Researcher: The target is a PqqD family protein from Sphingomonas.

Target sequence: MNALTARRLPGLVEAEIDGELVALHIENGTCYSFNATAAHIWALLDRPRSVADICAALTADFDVDPATCGDQVVLLLRDLQKDGLAVLEGDQAASASR

Starting minibinder: NFNFLIDKFRNFGGGDDPYTKDEIERNFAILIAIFRKYLSGEEGKEFLEEIEEELEKAESEEDFEKIYEKFMEYFRENKDEILEKLNQ

Here is the predicted structure of the unmutated complex.
């Protein structure tokens, strides 16, 4: 879980409404609005990041329970992957380790 | 204050759950914000003026679906301009 890494996939174009991150998937037309913590995670994914590194950044800037942070980050990253916005990689994602 | 929230809107009438008025308004605000950022030439400004007039008059989900499809057609036809701006 904490050894998993995530990176963005292409296809999302971004804008801002009143300081909030919004986005459009250019190929499928889906619109997105990110809250502050989701936008922070998305910003961290400007390059590949481990779940551990994401949690370290979140606990530095937000009032987040470190004991549950990893599981909650993985849930968000899996939602992003389901929508084709990100890829999770690592021992579980590699499938060769199965 | 610890919620990972991404609101997602896609294809009016394509899902099982109907969109609320707030969701429809948010979806179009996002489309307009993206459009203004990437397609801000004179033709783009004329398109948005027409769209905003249509949004003021829209009442049914069918009205909003037609406007959404106009946006997506315009994005599709101008994809190269959008991608060029992304690479700057």
């Amino acid at each position: 879980m904490n050894a998993l890494t995530a990176r963005r996939l292409p296809g999302l174009v971004e804008a801002e409404i009143d300081g909030e991150l919004v986005a459009l998937h250019i190929e499928n037309g889906t619109c997105y609005s990110f809250n502050a913590t989701a936008a922070h995670i998305w910003a961290l994914l400007d390059r590949p990041r481990s779940v551990a590194d994401i949690c370290a950044a979140l606990t530095a800037d937000f009032d987040v329970d470190p004991a549950t942070c990893g599981d909650q980050v993985v849930l968000l990253l899996r939602d992003l992957q389901k929508d084709g916005l990100a890829v999770l990689e690592g021992d579980q994602a590699a499938s060769a380790s199965r | 204050n610890f919620n990972f929230l991404i609101d997602k809107f896609r294809n009016f009438g394509g899902g099982d759950d109907p969109y609320t008025k707030d969701e429809i308004e948010r979806n179009f605000a996002i489309l307009i914000a993206i459009f203004r950022k990437y397609l801000s030439g004179e033709e783009g400004k004329e398109f948005l003026e027409e769209i905003e007039e249509e949004l003021e008059k829209a009442e049914s989900e069918e009205d909003f679906e037609k406007i959404y499809e106009k946006f997506m057609e315009y994005f599709r036809e101008n994809k190269d301009e959008i991608l060029e701006k992304l690479n700057q």

Modeller: All structures and effects on binding here are predicted, not measured.

Researcher: The first candidate has valine in place of the binder's Ile6, which rests against target Tyr32, Phe34, Leu76 and Leu80. Harmful or helpful?

Modeller: Neither; it is predicted to be roughly neutral and isn't kept. Valine retains only Tyr32, so the deeper hydrophobic contacts seem dispensable.

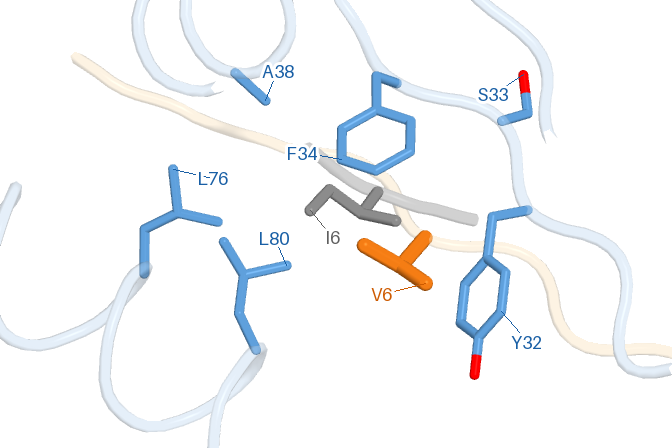
Valine in place of Ile6 near target Tyr32 and Phe34, with the old side chain gray, the new orange and target residues blue. Here and below, any dashes link polar atoms that lie close in one sampled model; only those that persist from model to model count as bonds in the text.

Researcher: Next come lysine in place of Leu5, arginine of Asp7, leucine of Arg26 and phenylalanine of Ile30. Positions 5 and 7 make backbone bonds with target Asn35 and Ser33, Arg26 pairs with target Glu20, and Ile30 meets target Val22 and Cys31. How's binding affected?

Modeller: Very negatively in the prediction, with no reliable placement of the binder. Lost charge pairing or crowding at position 30 might contribute.

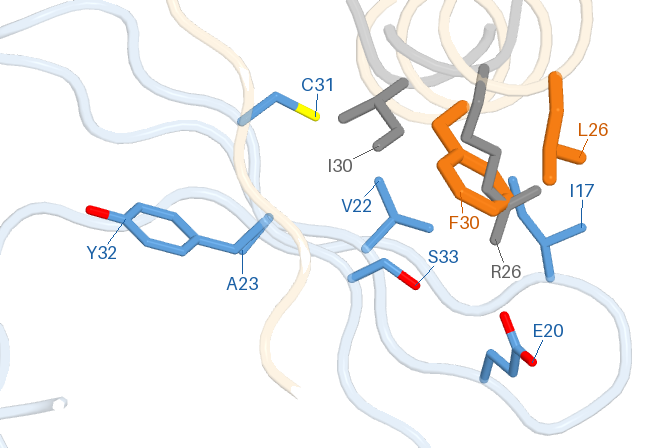
Phenylalanine in place of Ile30 and leucine of Arg26, near target Glu20, Val22 and Cys31.

Researcher: Take valine in place of Ile6 again, with tyrosine in place of Arg26, phenylalanine of Leu31 and glutamate of Tyr38. Leu31 touches target Leu24 and Cys31; Tyr38 touches target Val13 and bonds to Glu14's backbone. Will it bind worse?

Modeller: Yes, far worse, as modelled. Glu38 makes no lasting contact, and target Glu14 may repel it. Tyr26 only hydrogen-bonds to target Glu20, while Phe31 keeps leucine's partners. Valine alone was neutral, which points toward the others.

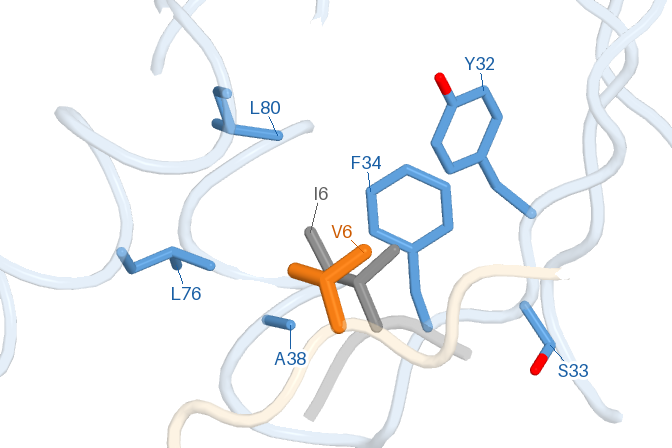
Valine in place of Ile6, near target Tyr32 and Ser33.

Researcher: Categorise serine in place of Leu5, which lies against target Asn35 and bonds to it through the backbone.

Modeller: Affinity-neutral by prediction, and not kept. Serine preserves the backbone pairing, which probably matters more than the side chain.

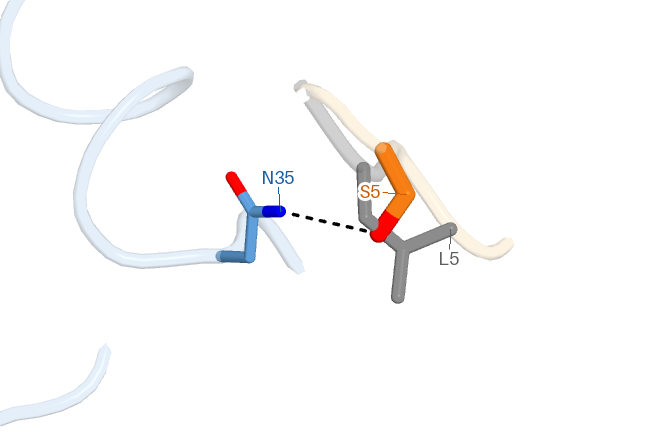
Serine in place of Leu5, beside target Asn35.

Researcher: Consider tyrosine in place of Phe9, threonine of both Ile30 and Ala33, and glutamine of Lys37. On the target, Phe9 pairs with Cys31's backbone, Ile30 meets Val22, Ala33 meets Ile17, and Lys37 bonds to Glu14's backbone. Would that compromise the hold?

Modeller: Yes, severely, it is predicted; no dependable complex emerges. Polar threonines may suit that hydrophobic face poorly, though no mutation is isolated.

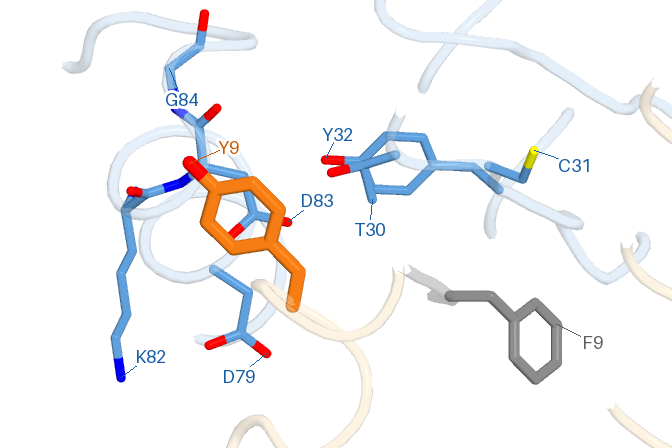
Tyrosine in place of Phe9, laid onto the earlier pose near target Cys31 and Tyr32.

Researcher: Now leucine in place of Ile6, tyrosine of Asp7, glutamine of Arg10 and threonine of Phe75. The first two lie along the target's strand, Arg10 touches target Thr30, and Phe75 target Leu24. Harmful or helpful?

Modeller: Predicted to be very harmful. The strand pairing and Thr30 contact survive, but Leu6 misses the target's leucines and Thr75 trades target Leu24 for Ile26. Losing the ring's coverage may contribute.

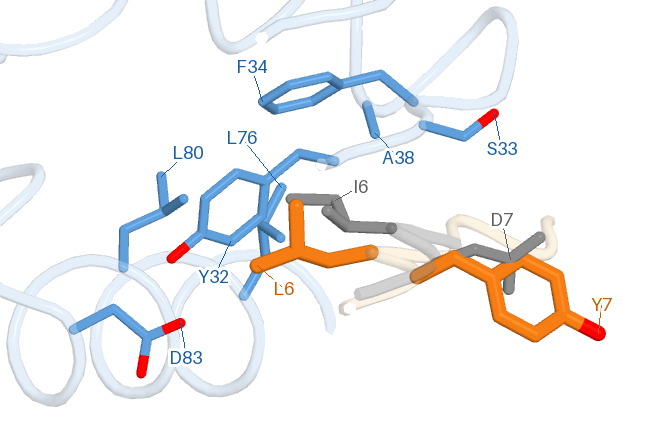
Leucine in place of Ile6 and tyrosine of Asp7, near target Tyr32, Ser33 and Phe34.

Researcher: How's binding affected by tyrosine in place of Ile6, alanine of Asp7, methionine of Phe9 and tyrosine of Phe75, again along that strand and at target Leu24?

Modeller: Very negatively, by computation. Backbone pairing persists, Tyr6 adds target Asp79, and Tyr75 shifts to target Ile26. However, binder Phe4 loses target Leu76 and binder Tyr68 loses target Gly29, so the larger side chains may displace their neighbours.

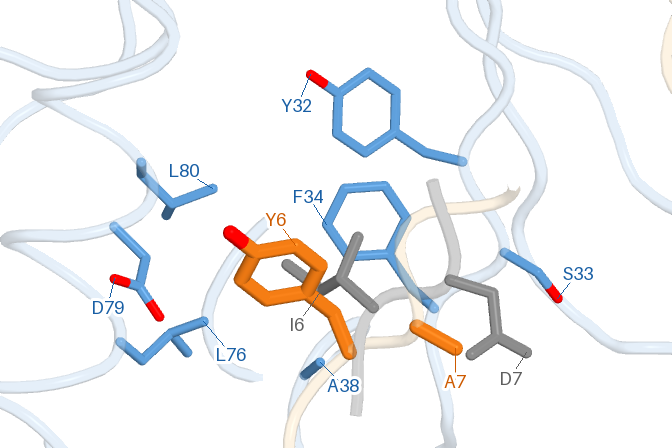
Tyrosine in place of Ile6 and alanine of Asp7, near target Ser33, Leu76 and Asp79.

Researcher: Next are phenylalanine in place of Leu5, valine of Ile6, alanine of Asn11 and tyrosine of Leu86. Leu5 and Ile6 adjoin target Asn35 and Phe34, Asn11 has no steady partner, and Leu86 touches target Val13. Will it bind worse?

Modeller: No, it is predicted to bind better, and becomes the running best with all four mutations. Tyr86 keeps target Val13 and hydrogen-bonds to target Arg8 and Glu14. Phe5 and Ala11 make no steady contact, and Val6 hardly any. Tyrosine's ring and hydroxyl offer a plausible explanation, though it isn't tested alone.

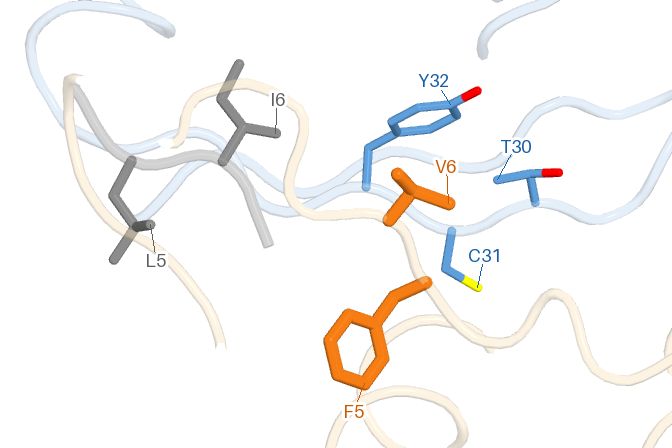
Valine in place of Ile6 and phenylalanine of Leu5, with the old binder laid onto the new pose near target Cys31 and Tyr32.

Researcher: On that design, categorise tyrosine in place of Phe5, leucine of Phe9, isoleucine of Arg26 and lysine of Ile82. Phe5 is free, Phe9 grazes target Ser33, Arg26 pairs with target Glu20, and Ile82 meets target Val13 and Ile26.

Modeller: Strongly affinity-reducing, as predicted. Positions 5 and 9 make backbone bonds, but the new residues at 26 and 82 lose contact, and binder Tyr86 leaves target Glu14. Lysine probably suits that hydrophobic patch poorly.

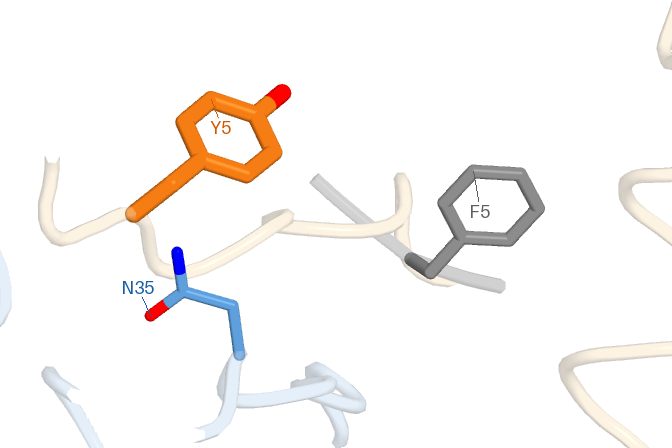
Tyrosine in place of Phe5 near target Asn35, with the old binder laid onto the new pose.

Researcher: Would glutamate in place of Asp7, which now only brushes target Ser33, compromise the hold?

Modeller: Unlikely; the predicted hold stays about the same, and the running best stands. Glu7 pairs with Ser33's backbone while binder Arg26 loses its salt bridge, so that bridge may not be essential.

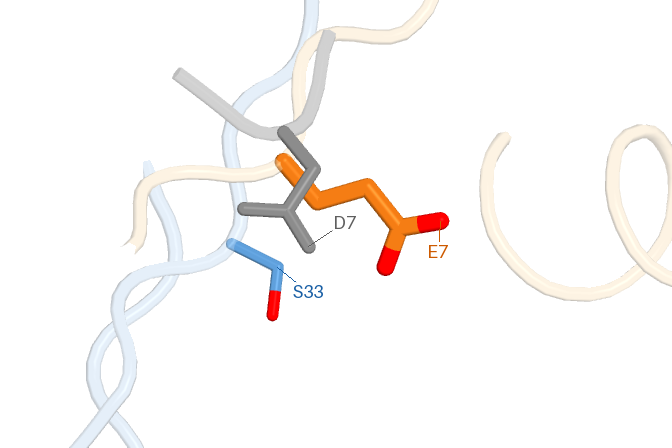
Glutamate in place of Asp7, beside target Ser33.

Researcher: Take asparagine in place of Arg26, methionine of Phe75, leucine of Lys79 and glutamate of Tyr86. Their target partners include, respectively, Glu20, Leu24, Glu27 and Glu14. Harmful or helpful?

Modeller: Very harmful in the prediction. Asn26 and Met75 lose contact, while Leu79 and Glu86 only skim the target. Removing positive charges and adding a negative one probably suits this acidic surface badly.

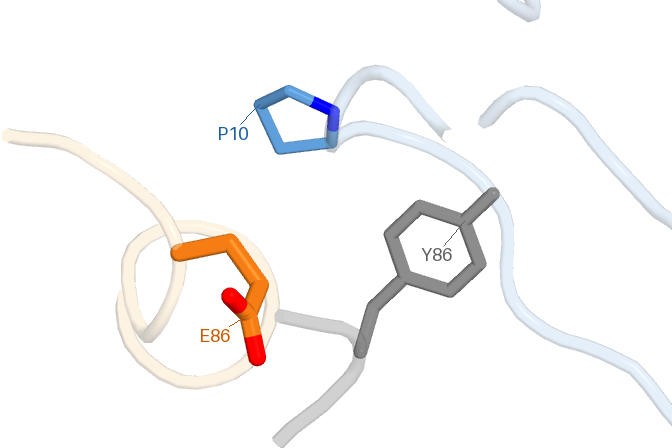
Glutamate in place of Tyr86 near target Pro10, with the old binder laid onto the new pose.

Researcher: How's binding affected by phenylalanine alone in place of Leu31, which sits against target Leu24 and Cys31?

Modeller: Negatively, as modelled. The ring keeps both partners, but binder Tyr38 loses target Val13 and binder Tyr68 its bond to target Gly29. The extra bulk probably disturbs the surrounding fit.

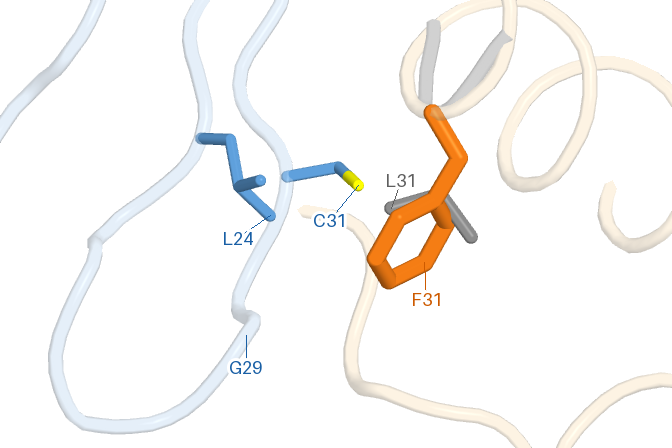
Phenylalanine in place of Leu31, near target Leu24, Gly29 and Cys31.

Researcher: Now tyrosine in place of both Phe9 and Arg26, serine of Gly13 and glutamine of Tyr68. On the target, Phe9 grazes Ser33, Arg26 pairs with Glu20 and Tyr68 bonds to Gly29; Gly13 has no partner. Will it bind worse?

Modeller: Yes, worse, by prediction. Tyr9 pairs with target Cys31 and Tyr26 leans on target Ile17, but Ser13 and Gln68 make no steady contact. The lost polar bonds may outweigh the gains.

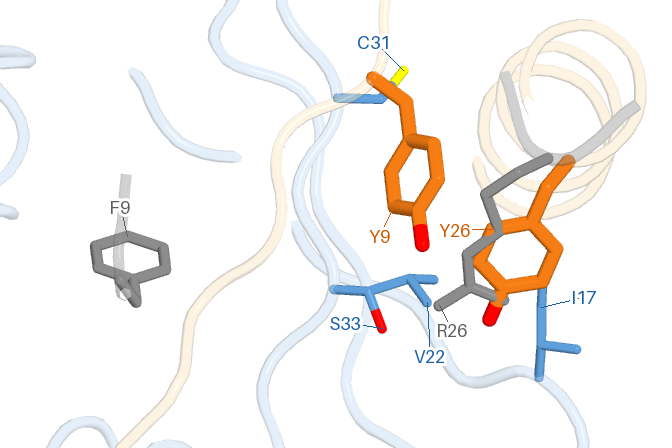
Tyrosine in place of Phe9 and Arg26 near target Ile17 and Cys31, with the old binder laid onto the new pose.

Researcher: Categorise tryptophan in place of Phe4, tyrosine of Phe12, proline of Arg26 and valine of Ile30. Neither phenylalanine has steady contact here; Arg26 meets target Glu20, and Ile30 target Val22 and Cys31.

Modeller: Affinity-reducing, as computed. Trp4 reaches target Thr37, Gln72 and Leu76, Tyr12 stays free, and Val30 keeps its partners. Pro26 loses contact and may also distort its helix.

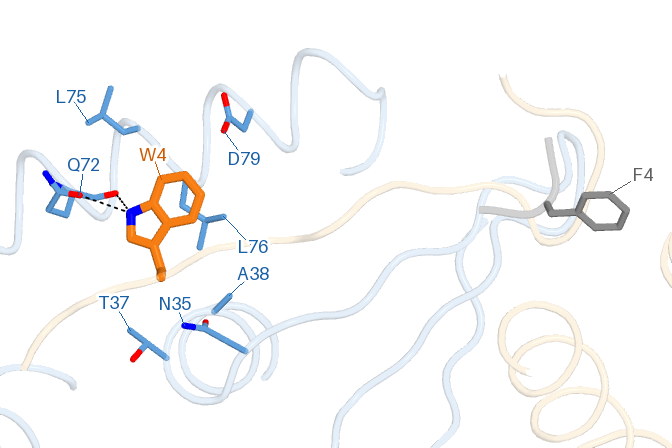
Tryptophan in place of Phe4 near target Thr37, Gln72 and Leu76, with the old binder laid onto the new pose.

Researcher: Would tyrosine alone in place of that unengaged Phe4 compromise the hold?

Modeller: Unlikely; the predicted hold is about unchanged, and it isn't kept. Tyr4 touches target Thr37 and Gln72 and bonds to the backbone of target Leu75 and Leu76. The contacts don't explain why nothing is gained.

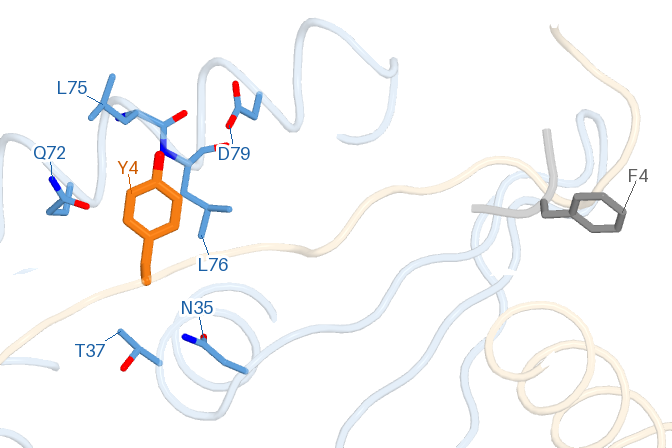
Tyrosine in place of Phe4 near target Leu75 and Leu76, with the old binder laid onto the new pose.

Researcher: Is histidine in place of Ile34, which nestles among target Val13, Glu14, Ala15, Ala23 and Leu24, harmful or helpful?

Modeller: Predicted to be very harmful. Histidine keeps only Ala15, the binder shifts, and neighbouring helix contacts disappear. A flat, polar ring probably fits this largely hydrophobic hollow badly.

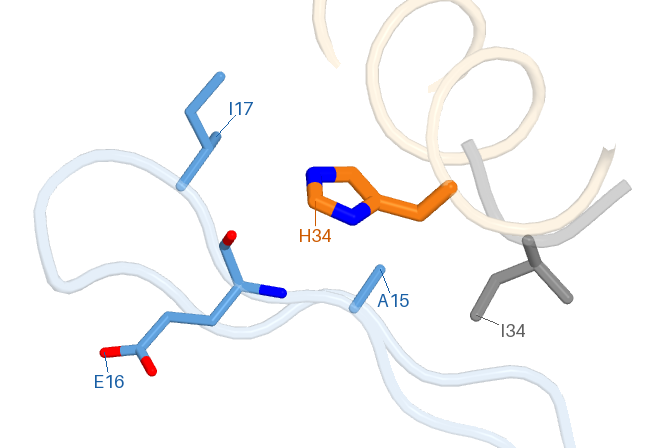
Histidine in place of Ile34 near target Ala15, with the old binder laid onto the new pose.

Researcher: How's binding affected by isoleucine in place of Asn27, which just grazes target Cys31?

Modeller: Positively, in the prediction, making this the running best. Isoleucine also only grazes Cys31, so direct contact doesn't explain it. Binder Lys8 and Arg10 gain salt bridges to target Asp79 and Asp83, suggesting an indirect effect on the binder's strand.

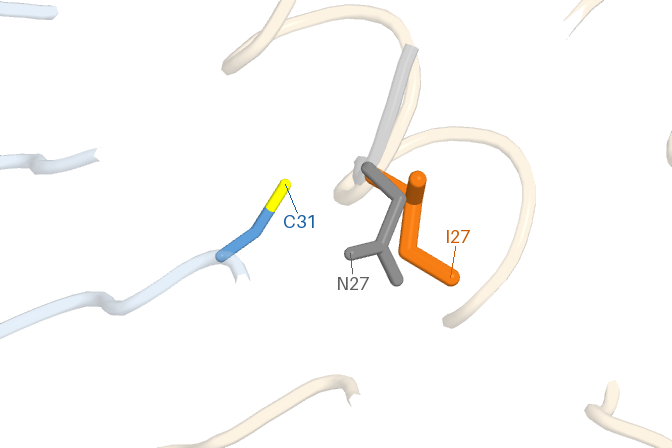
Isoleucine in place of Asn27, beside target Cys31.

Researcher: Consider glutamine in place of both Phe5 and Phe9, leucine of Ile34 and lysine of Leu83. The phenylalanines now make backbone bonds with target Asn35 and Cys31, Ile34 fills its hollow, and Leu83 skims target Val13 and Ile26. Will it bind worse?

Modeller: Yes, far worse, as modelled. The backbone bonds persist and Lys83 remains peripheral, but Leu34 misses target Ala23 and the new salt bridges vanish. Those losses may matter, though no mutation is isolated.

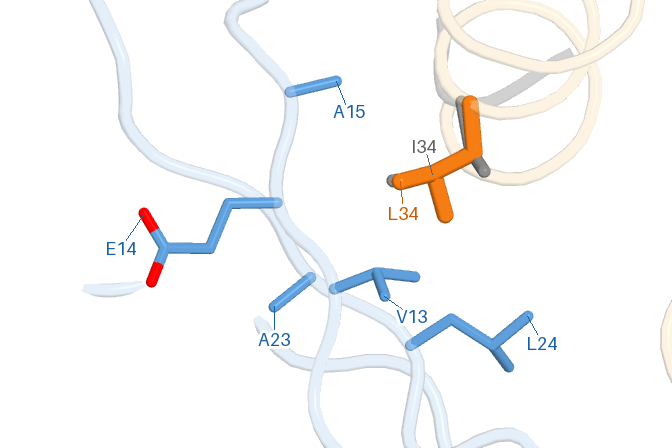
Leucine in place of Ile34, near target Val13, Ala23 and Leu24.

Researcher: Which design is best overall?

Modeller: The one carrying Phe5, Val6, Ala11, Ile27 and Tyr86, predicted to bind far better than the start: NFNFFVDKFRAFGGGDDPYTKDEIERIFAILIAIFRKYLSGEEGKEFLEEIEEELEKAESEEDFEKIYEKFMEYFRENKDEILEKYNQ

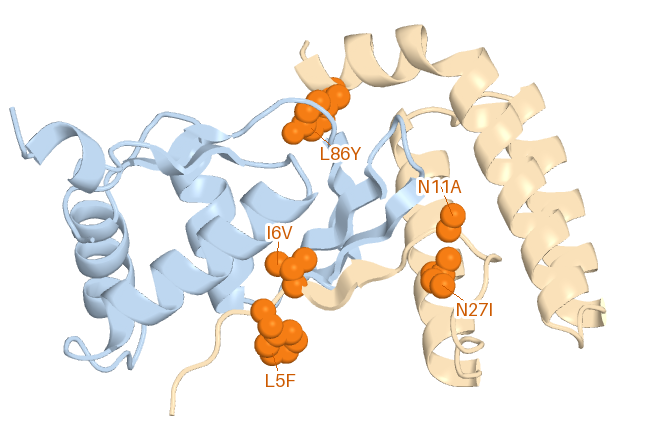
The final complex, with the target pale blue, the binder pale orange and the changed side chains as orange spheres.

Researcher: What does this target want from a binder?

Modeller: The predictions favor backbone pairing from binder positions 5, 7 and 9 to target Asn35, Ser33 and Cys31, with some side-chain freedom at 5, 6 and 7. Phe4 finally sits among target Ile41, Leu58, Val73 and Leu76, though that contact comes and goes.

They favor aliphatic side chains on the binder's first helix: Ile27, Ile30, Leu31 and especially Ile34, facing the target's Val13 to Cys31 region. Binder Phe75 and Ile82 extend that hydrophobic cover, while Tyr38 and Tyr86 combine packing with hydrogen bonds to target Glu14. Positive residues at binder positions 8, 10, 26 and 79 complement target Asp79, Asp83, Glu20 and Glu27.

The clearest things to avoid are phenylalanine at 31 and histidine at 34. Less certainly, because these changes come in groups, the predictions disfavor glutamate near target Glu14, polar residues on the hydrophobic face, and replacing binder Arg26.